User: The target is a DUF721 domain-containing protein from the Bacteroidota/Chlorobiota group.

Target sequence: MLSGFKSIKEVFENEPKLRGIRSVVKESLAVYDFFIIFPEFKKAVIPQKVEKKRLFLKIENPVWRNELKFKETEIVKKINSHFKTEIIKWIKFIS

Starting minibinder: GEEEEEEEEEEEELLEEAAENLSNPDFRRVAVFRMMRPVKREFIKLIKELIENGGSAEEVMEIIEYMYEFMEIFMEMASQQ

Backbone model:
């Protein structure tokens, strides 16, 4: 049923029954924009997915993986600042 | 099940190849296509719950209309850059 003249953006953000879809989209944005946020990580870090606010980063080089583990909080903060909202809470570092 | 798991593995491999070998706009395009499957899964879940709870055809069609709007957004994201 038509809800009048709501913009698609307003329906997308405010519809309670779409909460699950919005969550999947928001979590996927961290992967979508990852190399815009971190151009220096290209070819060294592969963002794989976000599940339950956990960003999975595949890093084959163990020196890179250990160094970035110490910077987890900084990485999370930079990602969330980019989107101006909490997209992720943690990072899962995998090889 | 098995078909869904196989599709997820293929999509992860495609994203990894894109990250290693493709320009940033092409990587983002692959990321959008990869995102479409979990979004589809959530829409199907919503439709199933609606039907099980006695939802009307009008309510189901409304969800399908939302799905089309999301597909338009995804295509716009894939075409940027």

Expert: All structures and binding effects here are computed estimates that only experiments could confirm.

User: Binder E20 rests on target I46 near the like-charged E60, and binder F43 packs against target I21. What do E20Q and F43I do?

Expert: The pair is predicted to be severely damaging, so the starting design remains the current lead. No reliable pose emerges, leaving no new contacts to read. Removing a charge repulsion seems harmless, so I suspect the loss of the aromatic ring at 43, though the mutations are not separated.

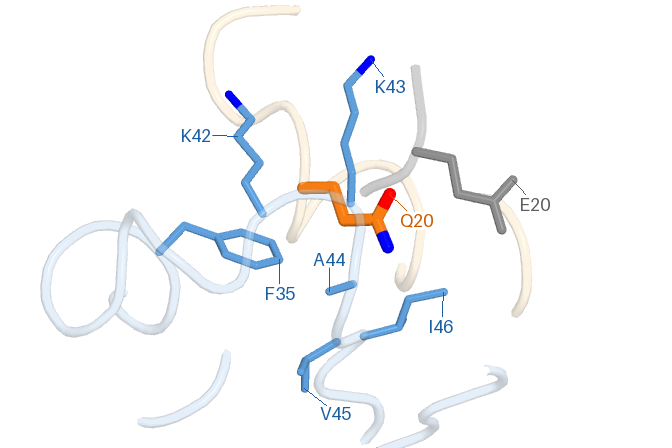
E20Q is shown near target F35, K42 and I46, with the variant laid onto the earlier pose, the old side chain gray, the new one orange and the target's residues blue. Here and below, any dashes link polar atoms that lie close in one sampled model; only those that persist from model to model count as bonds in the text.

User: What about N24L and P38K? Binder N24 grazes target F35, I36 and K42, while P38 sits on target V24.

Expert: This variant is far superior by the score and becomes the current lead. L24 packs against target F35, while K38 only brushes target V24 and S28. Leucine probably suits the aromatic surface better than a polar amide does, and removing proline may steady the binder's second helix. Either could account for the gain.

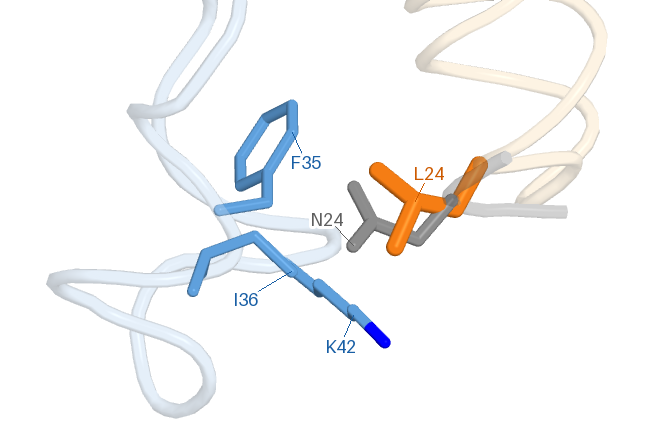
N24L is shown with target F35, I36 and K42.

User: Next are A31V and R41Q. Binder A31 touches target Y32, and R41 has no lasting target contact.

Expert: Together they are predicted to be advantageous, and both join the current lead. The binder's V31 keeps target Y32 and also reaches the target's own V31, while Q41 makes no stable contact. Valine plausibly fills a small hydrophobic space, although Q41 could help indirectly.

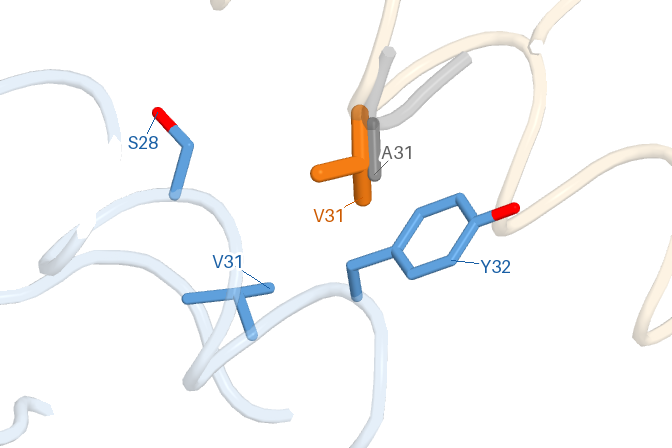
A31V is shown with target S28, V31 and Y32.

User: How do A19L, R34F and Y66I fare? Binder A19 lies on target I46, R34 hydrogen-bonds to the backbone of target Q48, and Y66 skims target L18.

Expert: They are inferior by the score, and the current lead stands. Neither L19 nor F34 holds a target contact, I66 still only skims L18, and binder E16 loses its packing on target I46 and K58. Leucine may be too large at 19, and phenylalanine cannot supply arginine's hydrogen bond.

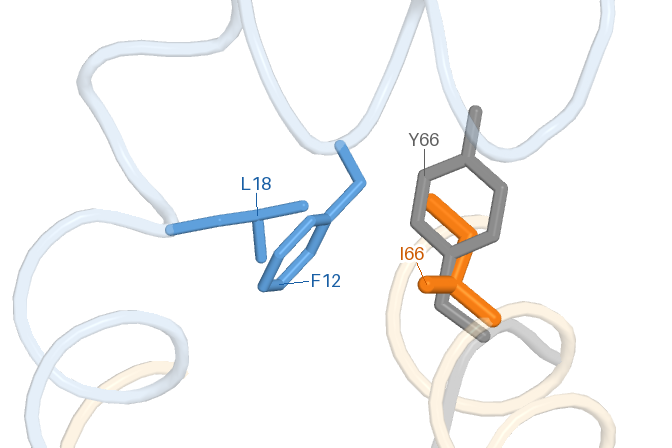
Y66I is shown with target F12 and L18.

User: Consider M35W, V39L and F43L. On the target, M35 contacts V25 and S28, V39 contacts I21 and V24, and F43 contacts L18 and I21.

Expert: The prediction is heavily damaging, so none is kept. W35 adds target V24 and a hydrogen bond to S28, but L39 retains only I21 and L43 loses its contacts. The tryptophan may disturb a close fit along this target helix. Both aliphatic replacements of F43 have also appeared in poor variants, hinting that its ring matters.

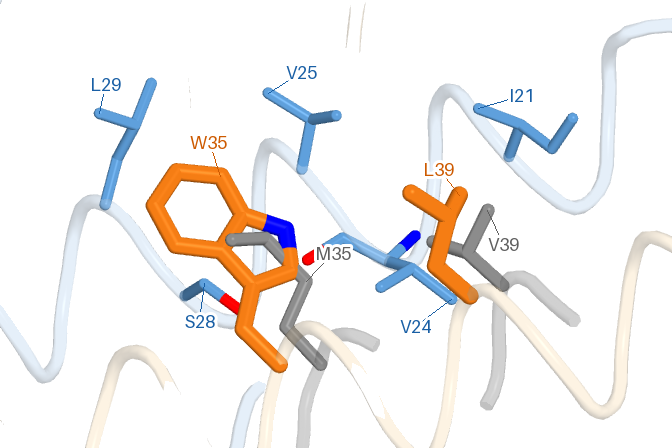
M35W and V39L are shown with target I21, V24, V25, S28 and L29.

User: And E16N, E42Q and Q81M? Binder E16 packs on target I46 and K58, hydrogen-bonds to Q48 and forms a salt bridge with K58. E42 lies along target G20, I21 and V24, and Q81 packs and hydrogen-bonds with target Y32.

Expert: These are predicted to be tolerated, without displacing the current lead. N16 keeps the Q48 bond and K58 packing, Q42 keeps the same neighbors, and M81 hardly reaches Y32. Neither acidic charge nor the terminal hydrogen bond appears essential.

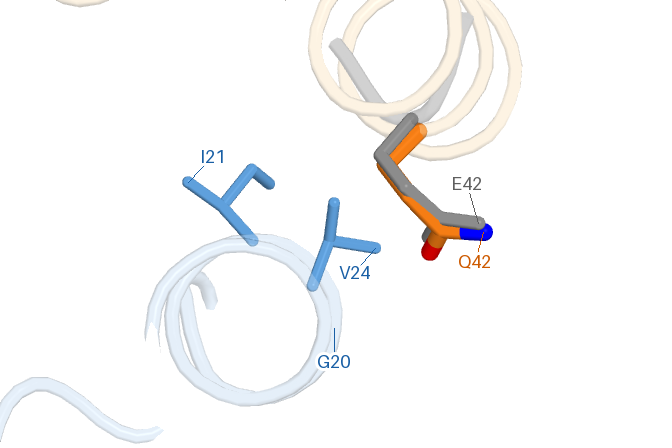
E42Q is shown with target G20, I21 and V24.

User: What happens with G55S and E69Q? Binder G55 is in a loop with no steady target contact, and E69 just brushes target I8.

Expert: The variant is about level by the score and is not adopted. S55 remains out of contact, while Q69 packs against I8. A neutral amide may sit more comfortably beside isoleucine, but no net benefit shows.

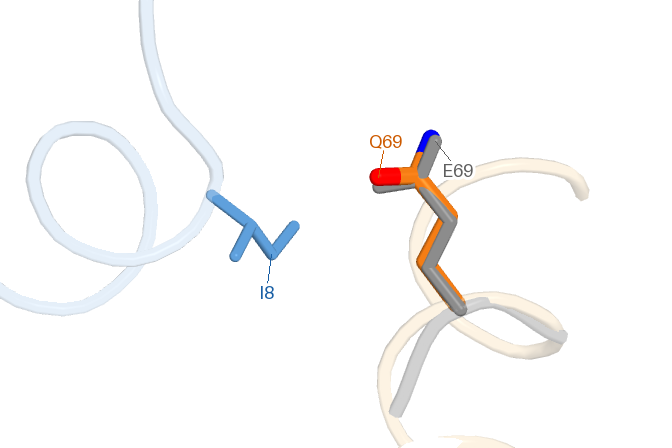
E69Q is shown with target I8.

User: Suppose Y66I is paired with I73L. Binder Y66 lightly touches target L18, and I73 packs on target I8.

Expert: That is predicted to be tolerated, and the current lead is unchanged. I66 meets target V11 and L73 stays on I8, so similar hydrophobic coverage seems sufficient. This points toward A19L or R34F as the trouble in the earlier variant containing Y66I.

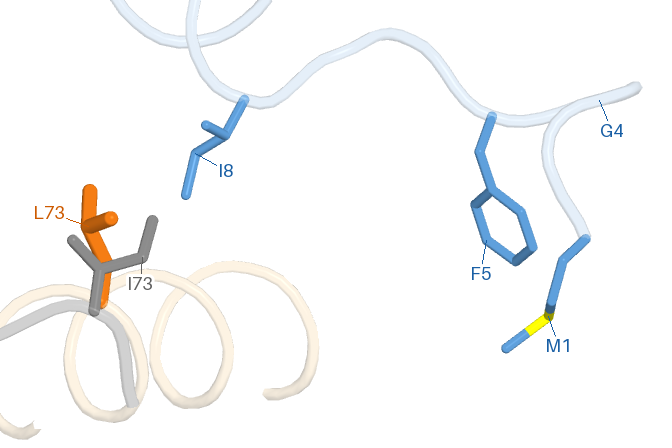
I73L is shown with target M1, G4, F5 and I8.

User: What of E12L, D26R and E69Q? Binder E12 and D26 have no stable target contacts, and E69 grazes target I8.

Expert: This combination is predicted to be advantageous and becomes the current lead. L12 packs on target Q48, Q69 packs on I8, and R26 makes no steady contact. Since E69Q brought no gain alongside G55S, leucine covering the target's strand is a plausible cause. The mutations also make a very acidic binder less negative, which may contribute.

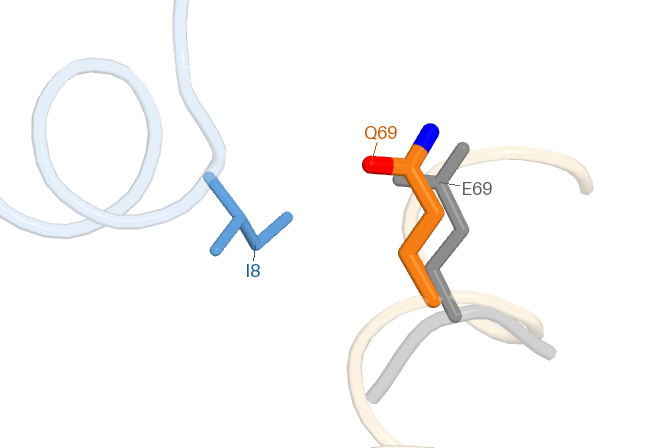
E69Q is shown with target I8.

User: Now take Q69S and Q81I. Binder Q69 rests on target I8, and Q81 packs and hydrogen-bonds with target Y32.

Expert: By the score little changes, so the current lead keeps both glutamines. S69 still touches I8, and I81 packs on Y32 without the hydrogen bond. Both positions appear permissive.

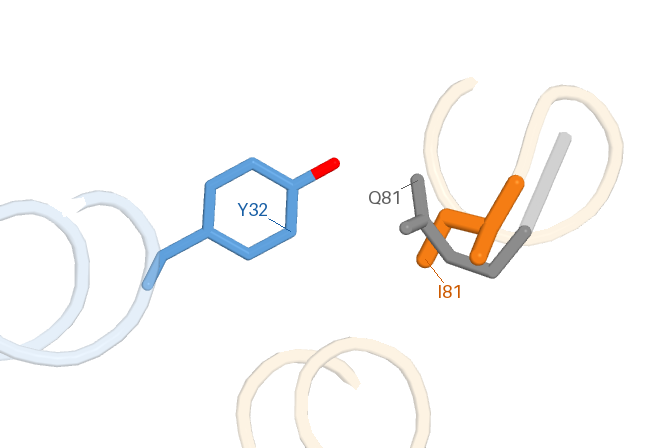
Q81I is shown with target Y32.

User: How about R28K and R34Y? Binder R28 packs on target Y32 and I36, hydrogen-bonds to the Y32 backbone and forms a salt bridge with D33. R34 bonds to the backbone of target Q48.

Expert: They are predicted to be strongly damaging and are dropped. K28 keeps only the Y32 packing, Y34 scarcely touches target S28 and K49, and binder E16 loses its bond to Q48. Lysine preserves the charge but lacks arginine's broad guanidinium group, which probably lets one residue engage several partners.

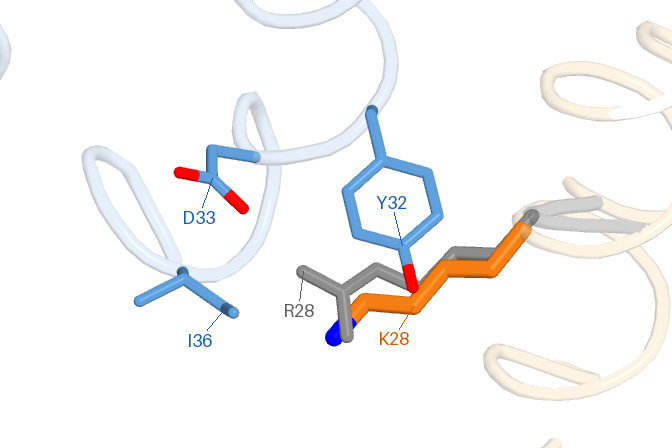
R28K is shown with target Y32, D33 and I36.

User: What follows from L12F and I63L? Binder L12 packs on target Q48, and I63 barely reaches target K17.

Expert: Both together are predicted to be tolerated, leaving the current lead in place. F12 spreads over target I46, Q48 and K58, and L63 packs on K17. However, binder E16 loses its Q48 bond and L46 loses K17, so gains and losses may cancel.

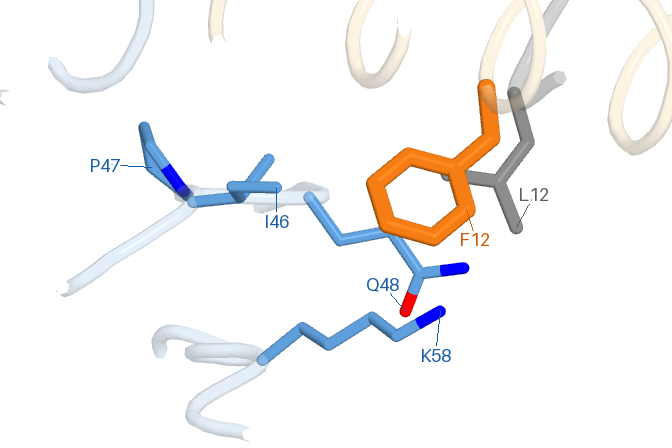
L12F is shown with target I46, P47, Q48 and K58.

User: Consider E8D, E16L and L46F. Binder E8 brushes target K49, E16 engages target I46, Q48 and K58, and L46 lies against target K17.

Expert: The result is inferior by the score and is set aside. D8 loses contact, and F46 stays on K17. L16 packs on I46 and K58 but forms neither the hydrogen bond nor the salt bridge. Earlier variants lost one or the other without cost, so losing both may matter, though the other mutations could share the blame.

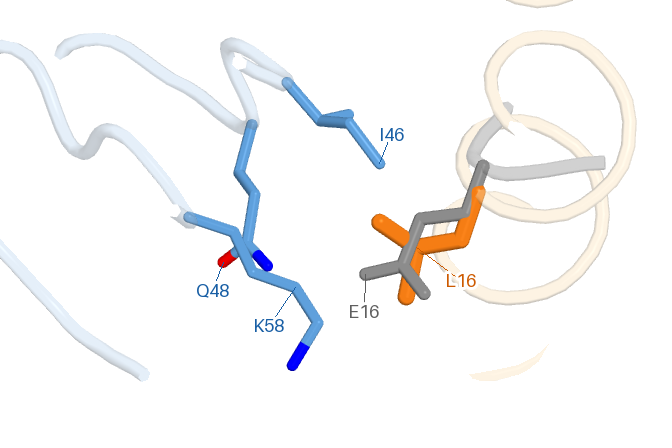
E16L is shown with target I46, Q48 and K58.

User: And L15M, R28K and R34F? Binder L15 skims target I46, P47 and Q48. R28 holds target Y32, D33 and I36, and R34 bonds to the target's Q48 backbone.

Expert: This set is predicted to be damaging, and the current lead holds. M15 packs on Q48, but K28 again keeps only Y32 packing and F34 merely grazes Q48. The arginines' lost polar contacts are the likeliest explanation.

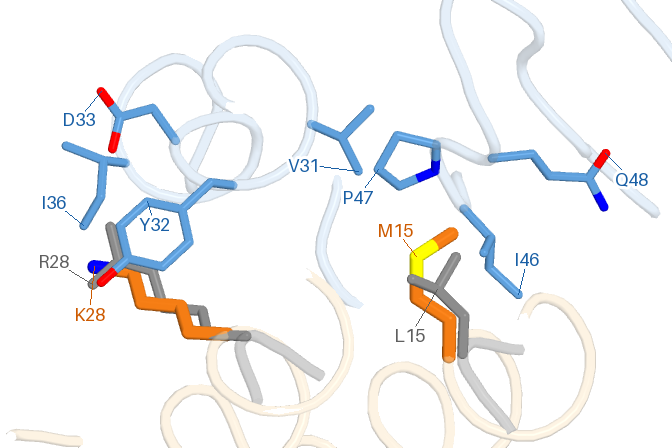
R28K and L15M are shown with target V31, Y32, D33, I36, I46, P47 and Q48.

User: What do M35N and F70Y do? Binder M35 packs against target V25 and S28, and F70 against target I8 and F12.

Expert: The variant is far inferior by the score, has no trustworthy pose and is discarded. Both mutations bring polar groups to largely hydrophobic contacts, where burial without a hydrogen-bond partner could be costly.

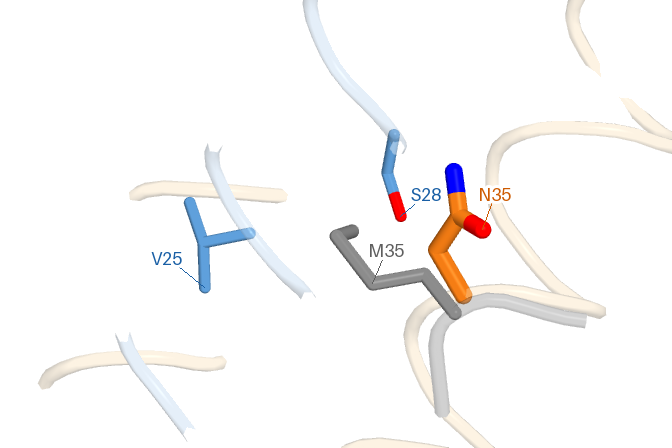
M35N is shown with target V25 and S28.

User: How do V31L and I73F compare? The binder's V31 sits against target S28, V31 and Y32, and its I73 against target I8.

Expert: They are predicted to be damaging, so neither is carried forward. L31 loses S28, and F73 keeps I8 while binder Q69 loses it. Binder V39 and L46 also shed contacts, suggesting that the larger side chains shift the fit.

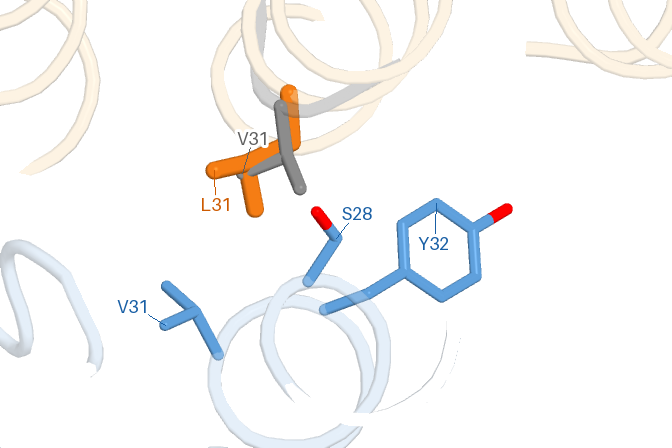
V31L is shown with target S28, V31 and Y32.

User: What about R28Y and Y66P? Binder R28 engages target Y32, D33 and I36, and Y66 packs on target V11 and L18.

Expert: These are predicted to be very damaging, and the current lead is retained. Y28 only packs on Y32, while P66 has no stable target contact. The arginine's polar bonds are gone, and proline probably distorts the binder's third helix.

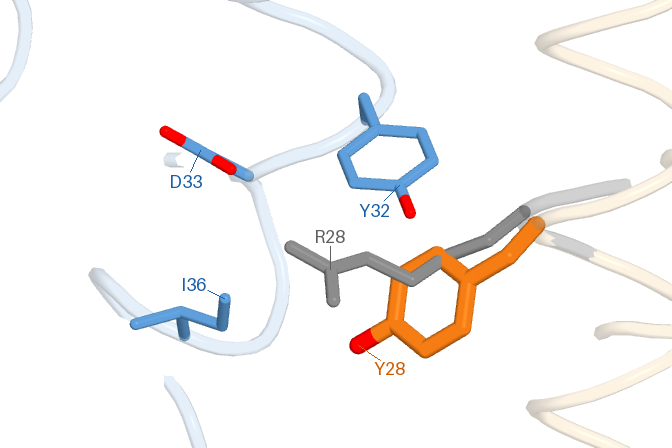
R28Y is shown with target Y32, D33 and I36.

User: Which design is best overall?

Expert: It is the current lead, carrying E12L, N24L, D26R, A31V, P38K, R41Q and E69Q. It is far superior to the start by the score, with a confidently modelled interface.

Its sequence: GEEEEEEEEEELELLEEAAENLSLPRFRRVVVFRMMRKVKQEFIKLIKELIENGGSAEEVMEIIEYMYQFMEIFMEMASQQ

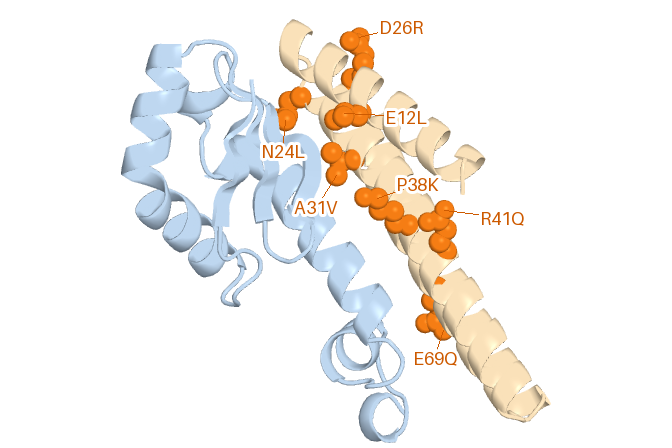
The whole final complex is shown with the target pale blue, the binder pale orange and side chains that differ from the start as orange spheres.

User: What does this target want from a binder?

Expert: The predictions favor closely fitted hydrophobic packing with a few polar anchors, though mutations always came in groups, so individual roles are inferred. Binder L24 and F27 cover target F35, and a modest valine at 31 fits beside target Y32. Binder M35, V39 and F43 line the target helix around I21, V24 and V25, while F70 and I73 cover target I8.

Arginine is favored at binder 28, for target D33 and the Y32 backbone, and at 34, for the target's Q48 backbone. Against the target's strands, binder 12 suits a hydrophobic residue, 16 a polar one and 19 a small one. Binder 69 and 81 allow more variety.

The predictions argue against replacing those arginines or F43, adding polarity at 35 and 70, enlarging the side chains at 19, 31, 35 and 73, and putting proline inside a helix.